Mutating a nanobody against RteC

The target is the RteC protein from Flavobacteriaceae, or possibly one domain of it. Its sequence is: MNEEKLFKYISFLKAEFARHSYDEYIDEDEINQLNIEIRRFKKYVIDSTIISDAFKQEIYKVDFNLEETRHNRSKPSIFFWLFGGDYGKRYAEQENRKNRFQKLSNDLENLEFRLKAM

The site is mostly helical, with aromatic side chains among many charged ones. The starting binder is a nanobody of 119 residues: QVQLQESGGGLVQAGGSLRLSCAASGTIIRNYNMGWYRQAPGKQREWVAGILAGGSTDYADFVKGRFTISRDNAKNTVFLQMNSLKPEDTAVYYCNRMLSLFGSSEGPWGKGTQVTVSS

A model of the two together, with the target as the first chain:
Amino acid sequence: MNEEKLFKYISFLKAEFARHSYDEYIDEDEINQLNIEIRRFKKYVIDSTIISDAFKQEIYKVDFNLEETRHNRSKPSIFFWLFGGDYGKRYAEQENRKNRFQKLSNDLENLEFRLKAM
Amino acid sequence: QVQLQESGGGLVQAGGSLRLSCAASGTIIRNYNMGWYRQAPGKQREWVAGILAGGSTDYADFVKGRFTISRDNAKNTVFLQMNSLKPEDTAVYYCNRMLSLFGSSEGPWGKGTQVTVSS
Repeated sequence: MNEEKLFKYISFLKAEFARHSYDEYIDEDEINQLNIEIRRFKKYVIDSTIISDAFKQEIYKVDFNLEETRHNRSKPSIFFWLFGGDYGKRYAEQENRKNRFQKLSNDLENLEFRLKAM
Repeated sequence: QVQLQESGGGLVQAGGSLRLSCAASGTIIRNYNMGWYRQAPGKQREWVAGILAGGSTDYADFVKGRFTISRDNAKNTVFLQMNSLKPEDTAVYYCNRMLSLFGSSEGPWGKGTQVTVSS
């Protein structure tokens, strides 16, 4: 019961990360909003007097860094190639972004399992 | 481009029921945390209910036990079943992605669907 809000928050973030792992494109405002929610979650965990120290230590193991997701977020225009764009590099960066979000979603799913087994 | 269409509103007597629908196009709604919001004249838009991509639901205190949010992935639609309606539930109802567990959603907002509960 005391951890109900914690699990709702984890489920919310897991769903957001999973959604972005399927998106071909993401705008900067969505990444910024997601970073805001990540910061809110971290503050909630740090400030909580209800979440046990054991749970907090498991949560701290998750790396929420989104720095690498900021590349190649929009659909390329036909002018991308005309102005020297590298489609191969752009595609690789897009796949790295999607893989990062998939890893984050998996990390949160694994976190859920670990917390429930404690 | 994602488009959300709210429907199902109307005029109903207190104690009655309505079922709102939120049909989505341009995206697969199953993967989104989705919410219902409402705005009465002269008031701020407020969160009513949410359904997470994993199926978990949550409700504002003022509607608990009376409203039920659900999702039909085959129809790409989110529903809000509203029972035991009160005059205080009179508002325009909107659906949108939930971008925050604790906060408002960002636009764009649709036209919404008007719910009017007469006493």

Every structure and binding effect here is predicted by computation, and none is measured in a laboratory. Numbering runs sequentially along each chain and follows no antibody scheme. Residues belong to the binder unless marked as the target's, and CDR1, CDR2 and CDR3 are its binding loops. Each round mutates the incumbent, the best design so far, and is judged against it.

1. E106 in CDR3 only grazes target Q33. Suppose we swap in E106->L: is that an upgrade for binding? Prediction: yes, a large one, and this becomes the incumbent. L106 rests against target D29, L99 now meets target E30, and the L101 backbone hydrogen-bonds to target E37. Removing a negative charge beside an acidic patch probably lets the loop settle.

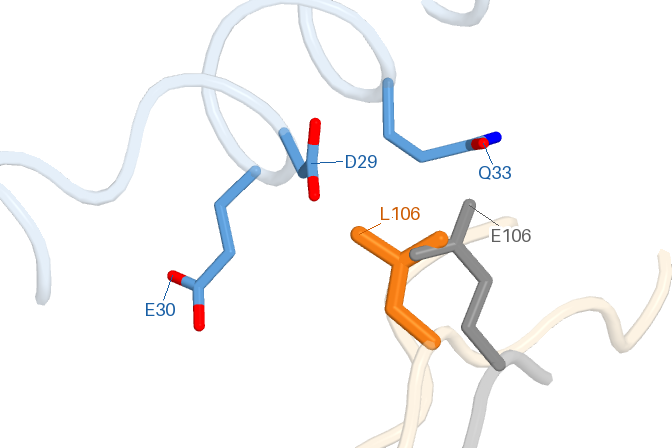
E106->L, with the old side chain gray, the new one orange, and target D29, E30 and Q33 blue. Only one of the repeated predictions is pictured each time, with dashes for its possible hydrogen bonds; only those that persist from model to model count as bonds in the text.

2. L101 in CDR3 lies against target Y9 and F12, besides making that backbone bond. If we introduce L101->D, does binding go down? Prediction: yes, it drops sharply. No reliable bound arrangement emerges, probably because a carboxylate is costly to bury against aromatic rings.

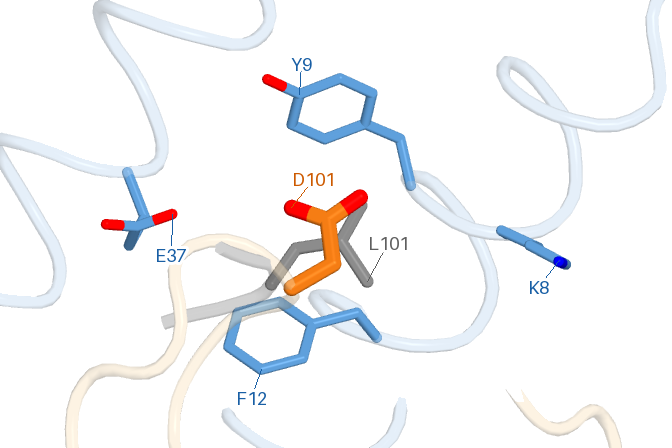
L101->D, overlaid on the earlier pose, with target Y9, F12 and E37.

3. L52 in CDR2 touches target K8 and F12. Is the L52->F variant a stronger or weaker binder than the incumbent? Prediction: far weaker. The nanobody cannot be placed with confidence, which suggests that the ring is too bulky for this space.

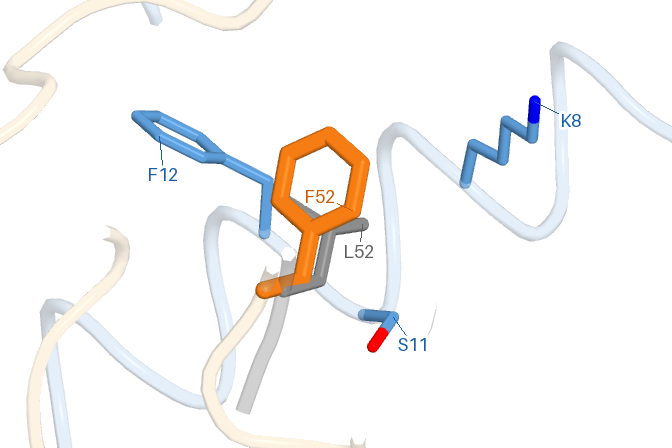
L52->F beside target K8, S11 and F12.

4. Neither G54 in CDR2 nor S104 in CDR3 touches the target consistently. Does G54->D + S104->D make a better binder? Prediction: yes, it does, and both mutations carry forward. D54 hydrogen-bonds to target S11, while D104 finds no lasting partner. That points toward D54, although this round cannot separate the two.

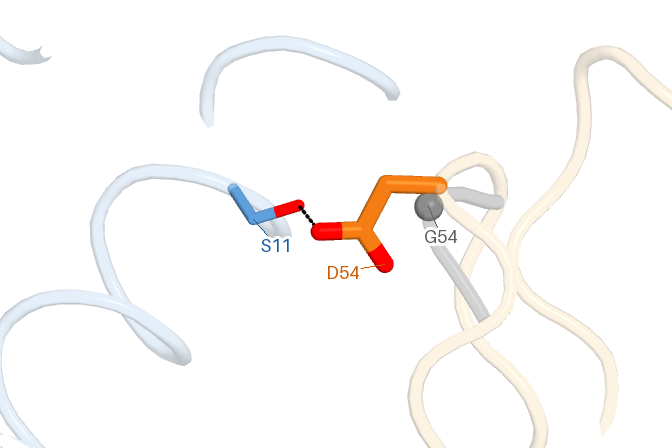
G54->D beside target S11.

5. In the new incumbent, L52 leans on target K8. How about L52->N: good idea or bad for binding? Prediction: bad, as binding falls steeply. N52 hydrogen-bonds to the backbone of target K8 and touches target F12. Elsewhere, M98 meets target F12 and D104 pairs with target R40, but L99 leaves target E30. Taken with round 3, this suggests that position 52 needs both leucine's size and its nonpolar character.

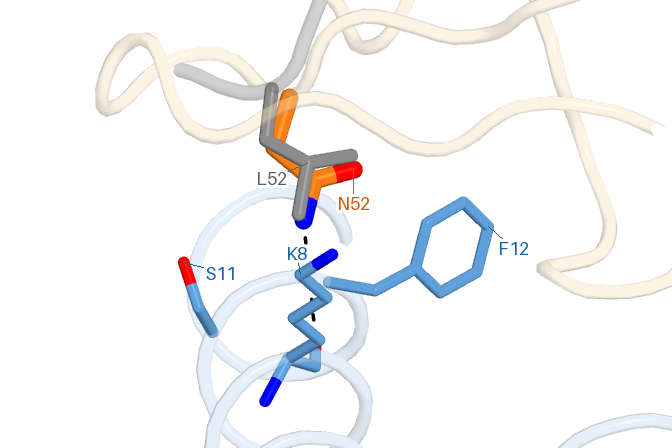
L52->N beside target K8, S11 and F12.

6. D54 bonds to target S11, and L99 in CDR3 rests on target E30. For binding, is D54->S + L99->Y an upgrade or a downgrade? Prediction: a downgrade. S54 keeps the bond, Y99 keeps the contact and adds a hydrogen bond to target E30, L52 meets target F12, and D104 pairs with target R40. These contacts do not explain the loss, and either mutation could be responsible.

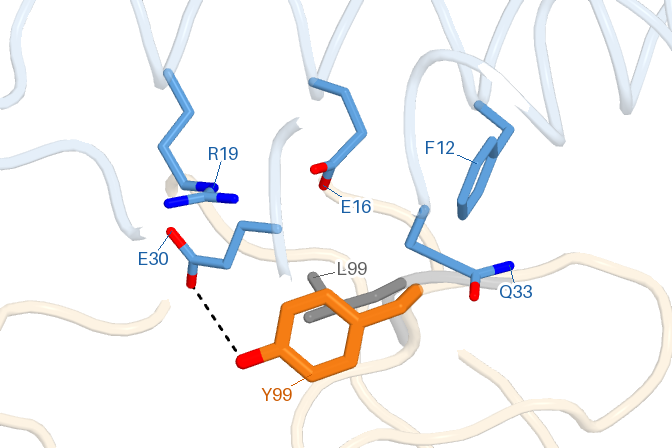
L99->Y among target F12, E30 and Q33.

7. S100 in CDR3 hydrogen-bonds to target E37 and R40. Suppose we make S100->F: does that upgrade binding? Prediction: no, it is a severe downgrade. No convincing complex appears. Phenylalanine lacks the hydroxyl for those bonds and probably crowds the helix.

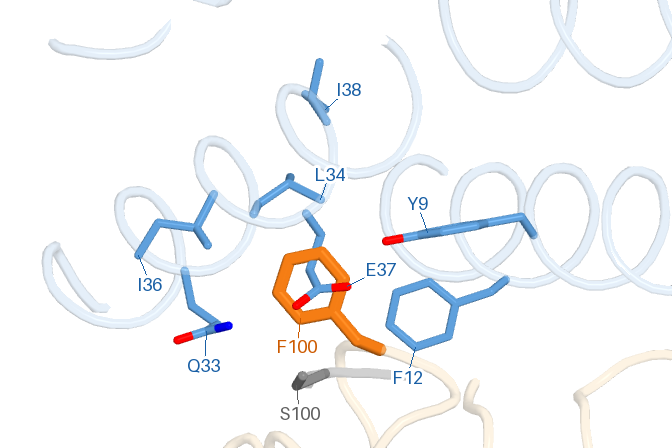
S100->F, overlaid on the earlier pose, with target Q33, I36 and E37.

8. N33 in CDR1 sits against target F12 and hydrogen-bonds to its backbone. If we introduce N33->Y, does binding go down? Prediction: yes, a long way. The binder's placement becomes uncertain, plausibly because a large ring cannot fit where the small amide reaches the backbone.

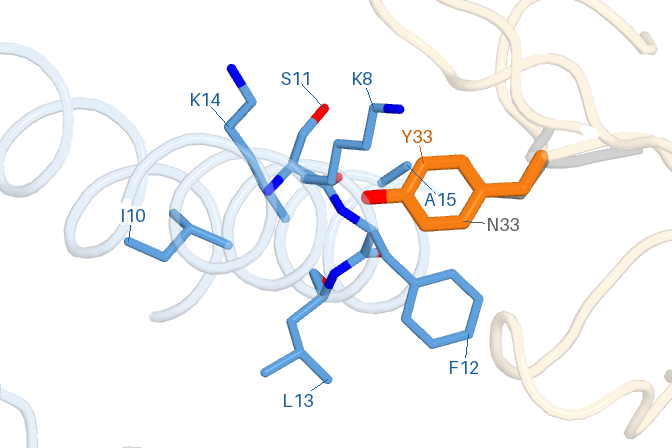
N33->Y, overlaid on the earlier pose, with target S11, F12 and A15.

9. Y32 in CDR1 lies along target R19. Does Y32->F bind more strongly or more weakly? Prediction: neither, it is about on par, so the incumbent stays. F32 keeps the contact, suggesting that the hydroxyl is dispensable. D104 gains a salt bridge to target R40, while L99 loses target E30 and S100 loses its bonds to target E37 and R40.

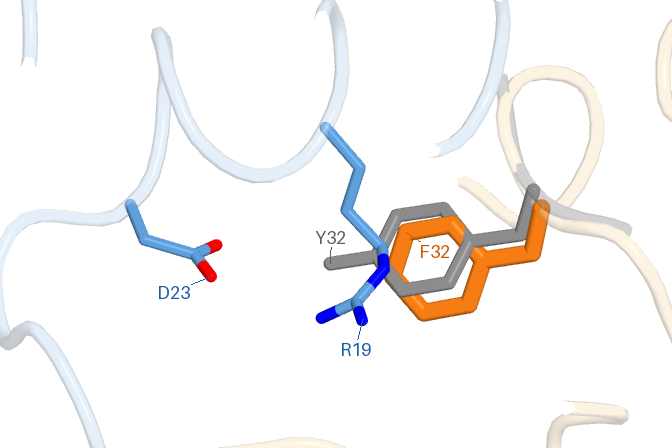
Y32->F beside target R19 and D23.

10. In CDR3, R97 forms a salt bridge with target E30 while close to the similarly charged target R19, and M98 brushes target F12 and E16. Does R97->V + M98->V improve the binder? Prediction: no, it makes a much worse one. No dependable pose remains. Losing the salt bridge is a plausible cause, but the M98 mutation may contribute.

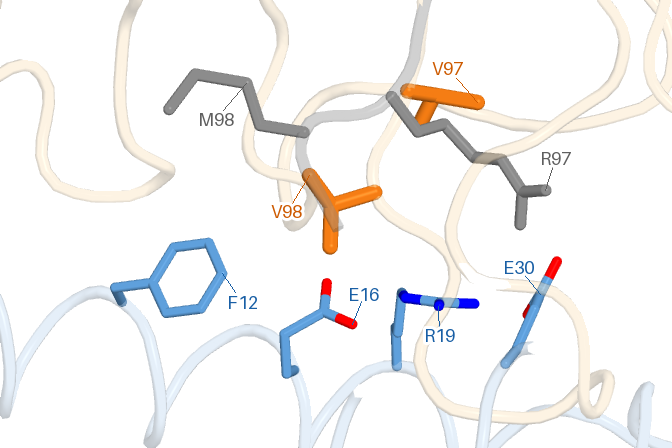
R97->V + M98->V, overlaid on the earlier pose, with target F12, E16, R19 and E30.

11. D54 still hydrogen-bonds to target S11. Is D54->K a good or bad idea for binding? Prediction: a bad one, with a large drop. The complex is no longer well defined. The reversed charge may be repelled by nearby target K14.

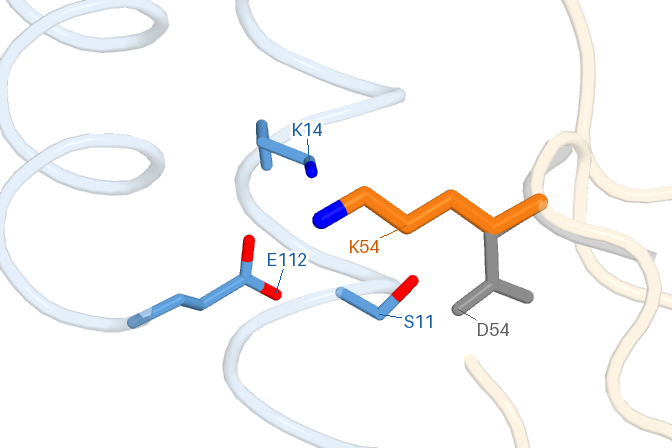
D54->K, overlaid on the earlier pose, with target S11, K14 and E112.

12. Return to N33, with its bond to the backbone of target F12. Is N33->D an upgrade or a downgrade for binding? Prediction: a major downgrade. No trustworthy pose is found, although the size hardly changes. Aspartate cannot donate a hydrogen bond as asparagine does, so this position probably needs a donor as well as a compact shape.

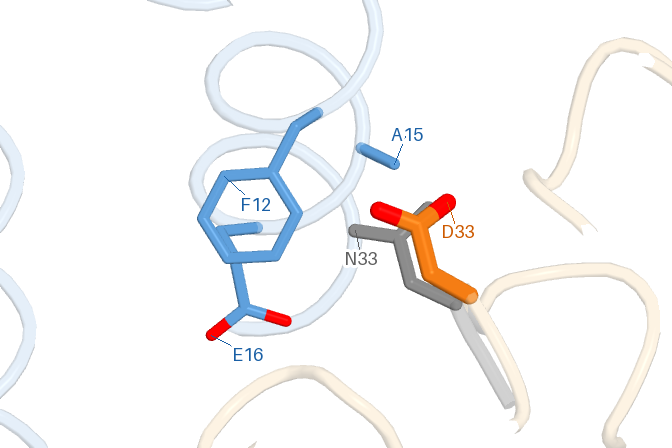
N33->D, overlaid on the earlier pose, with target F12, A15 and E16.

13. A53 in CDR2 just reaches target A15. Suppose we try A53->V: is that an upgrade for binding? Prediction: yes, and it becomes the incumbent. V53 sits snugly against target A15, although F102 loses touch with target K5. The added methyl groups probably fill a small nonpolar gap.

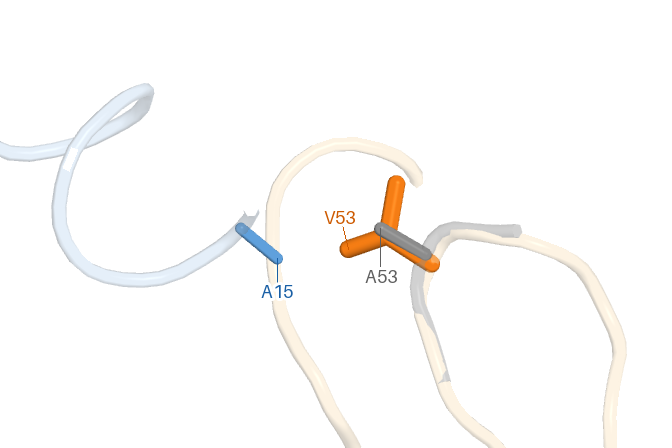
A53->V beside target A15.

14. Y32 contacts target R19, and L106 now covers target D29 and E30. If we introduce Y32->R + L106->D, does binding fall? Prediction: yes, heavily. R32 stays against target R19 and D106 has no stable contact, while L99 gains target Q33 and F102 regains target K5. Each mutation brings like charges together, so either may hurt.

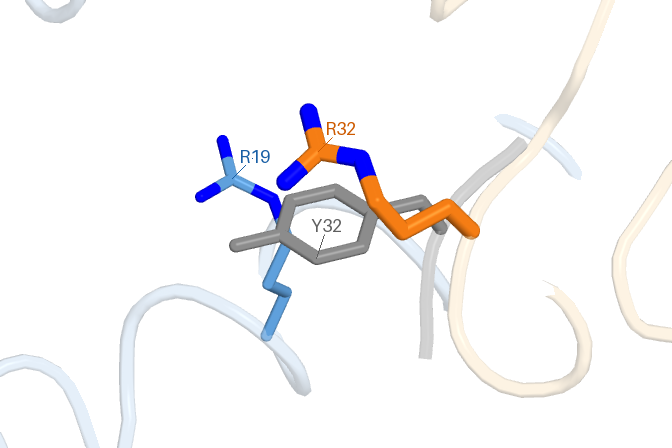
Y32->R beside target R19.

15. Now take L106 alone, lying on target D29 and E30. Is L106->M stronger or weaker than the incumbent? Prediction: weaker. M106 makes no persistent contact, though L99 picks up target Q33. Being uncharged is apparently not enough, and leucine's branched shape may fit better than a flexible chain.

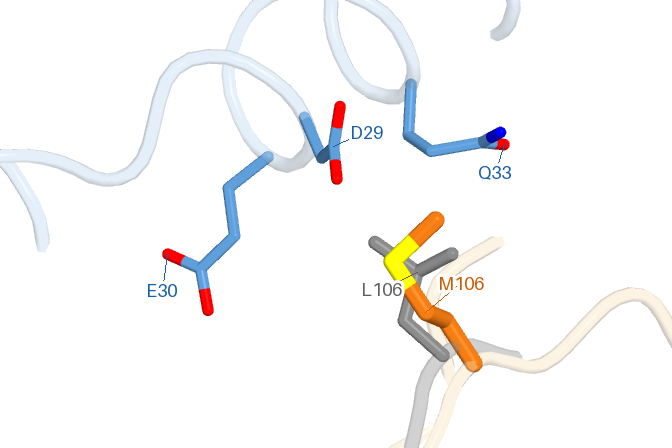
L106->M beside target D29, E30 and Q33.

16. L106->E replaces that same leucine with the starting residue. Does it make a better binder? Prediction: no, a worse one. E106 merely skims target Q33, while M98 gains target F12 and L99 gains target Q33. As in round 1, the acidic patch seems to disfavor another acid.

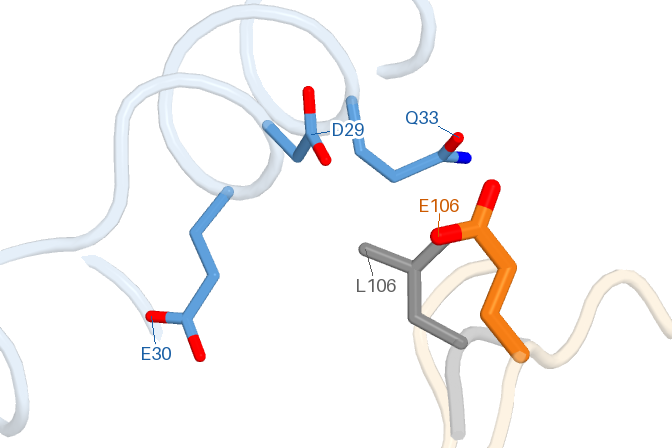
L106->E beside target D29, E30 and Q33.

17. I29 in CDR1 has no regular target partner, while F102 in CDR3 rests against target Y9 and R40. How about I29->L + F102->Y: good idea or bad? Prediction: good, as affinity rises, and both mutations join the incumbent. L29 also lacks a partner, and Y102 only brushes target K5 and K8. The contacts do not account for the gain, and neither mutation is tested alone.

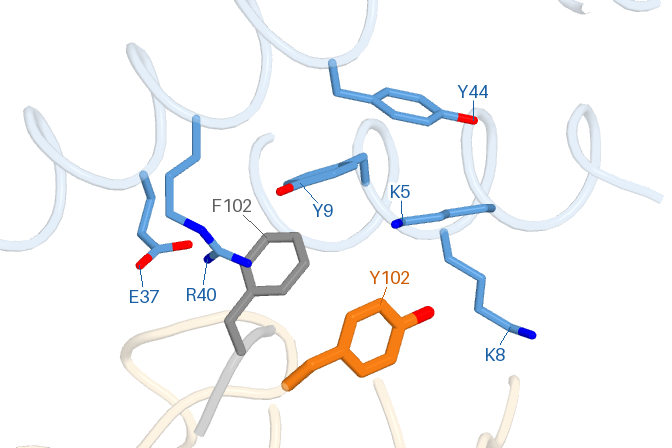
F102->Y among target K5, K8, Y9 and R40.

18. L99 touches target E30, and L106 touches target D29 and E30. For binding, is L99->D + L106->G an upgrade or a downgrade? Prediction: a steep downgrade. Neither new residue holds a contact, and the pose shifts. The salt bridges from D58 to target K8 and from R97 to target E30 disappear, as does the L101 backbone bond to target E37. The leucines may together brace CDR3, and target E30 may repel D99.

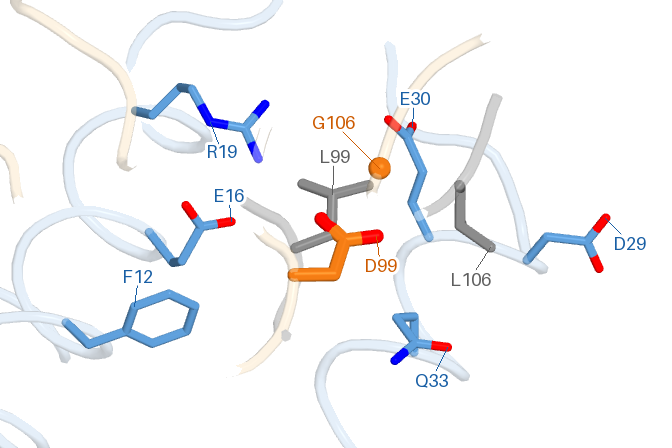
L99->D + L106->G among target D29, E30 and Q33.

19. Consider D54 again, bonded to target S11. Suppose we swap in D54->R: is binding upgraded? Prediction: no, it is greatly downgraded. As with lysine, no credible pose emerges, which supports the inference that positive charge is unwelcome here.

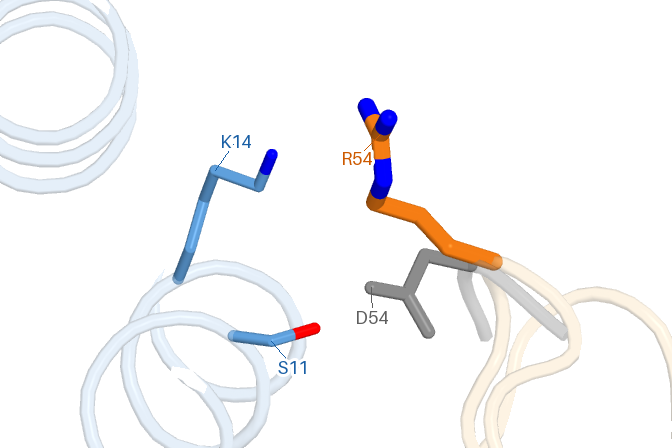
D54->R, overlaid on the earlier pose, with target S11 and K14.

The best design overall comes from round 17 and carries I29->L + A53->V + G54->D + F102->Y + S104->D + E106->L. Its interface is modelled with confidence, and it is predicted to bind far better than the starting nanobody. Its sequence is: QVQLQESGGGLVQAGGSLRLSCAASGTILRNYNMGWYRQAPGKQREWVAGILVDGSTDYADFVKGRFTISRDNAKNTVFLQMNSLKPEDTAVYYCNRMLSLYGDSLGPWGKGTQVTVSS

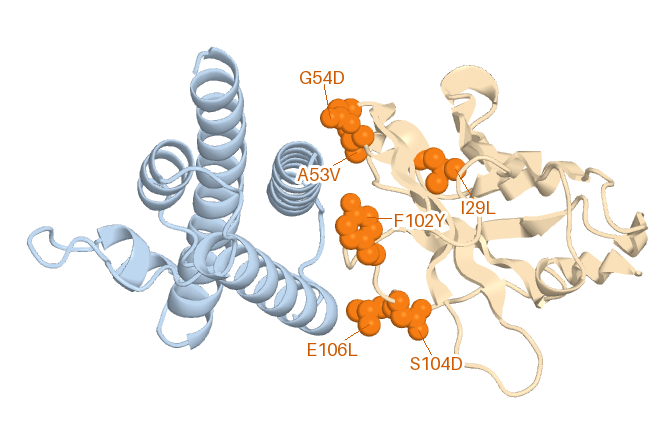
The final complex, with the target pale blue, the binder pale orange, and side chains that differ from the start as orange spheres.

So what does this target want from a binder? Around target K8, Y9, F12 and A15, the predictions favor nonpolar side chains of modest size: leucine at 52 and 101, and valine at 53. Beside target D29 and E30 they favor leucine at 106 and, on the evidence of paired mutations only, at 99. Against target R19, either tyrosine or phenylalanine serves at 32.

The favored polar contacts join N33 to the backbone of target F12, D54 to target S11, and S100 to target E37 and R40. Salt bridges from R97 to target E30 and from D58 to target K8 also support the modelled interface, though neither is tested alone. L29, Y102 and D104 arrive in pairs of mutations, so their individual worth is unknown.

The predictions argue against aromatic bulk at 33, 52 and 100, acids at 33, 101 and 106, a polar amide at 52, and positive charge at 54. They also show that an added hydrogen bond need not improve a design, so weigh each side chain's size and charge against its surroundings.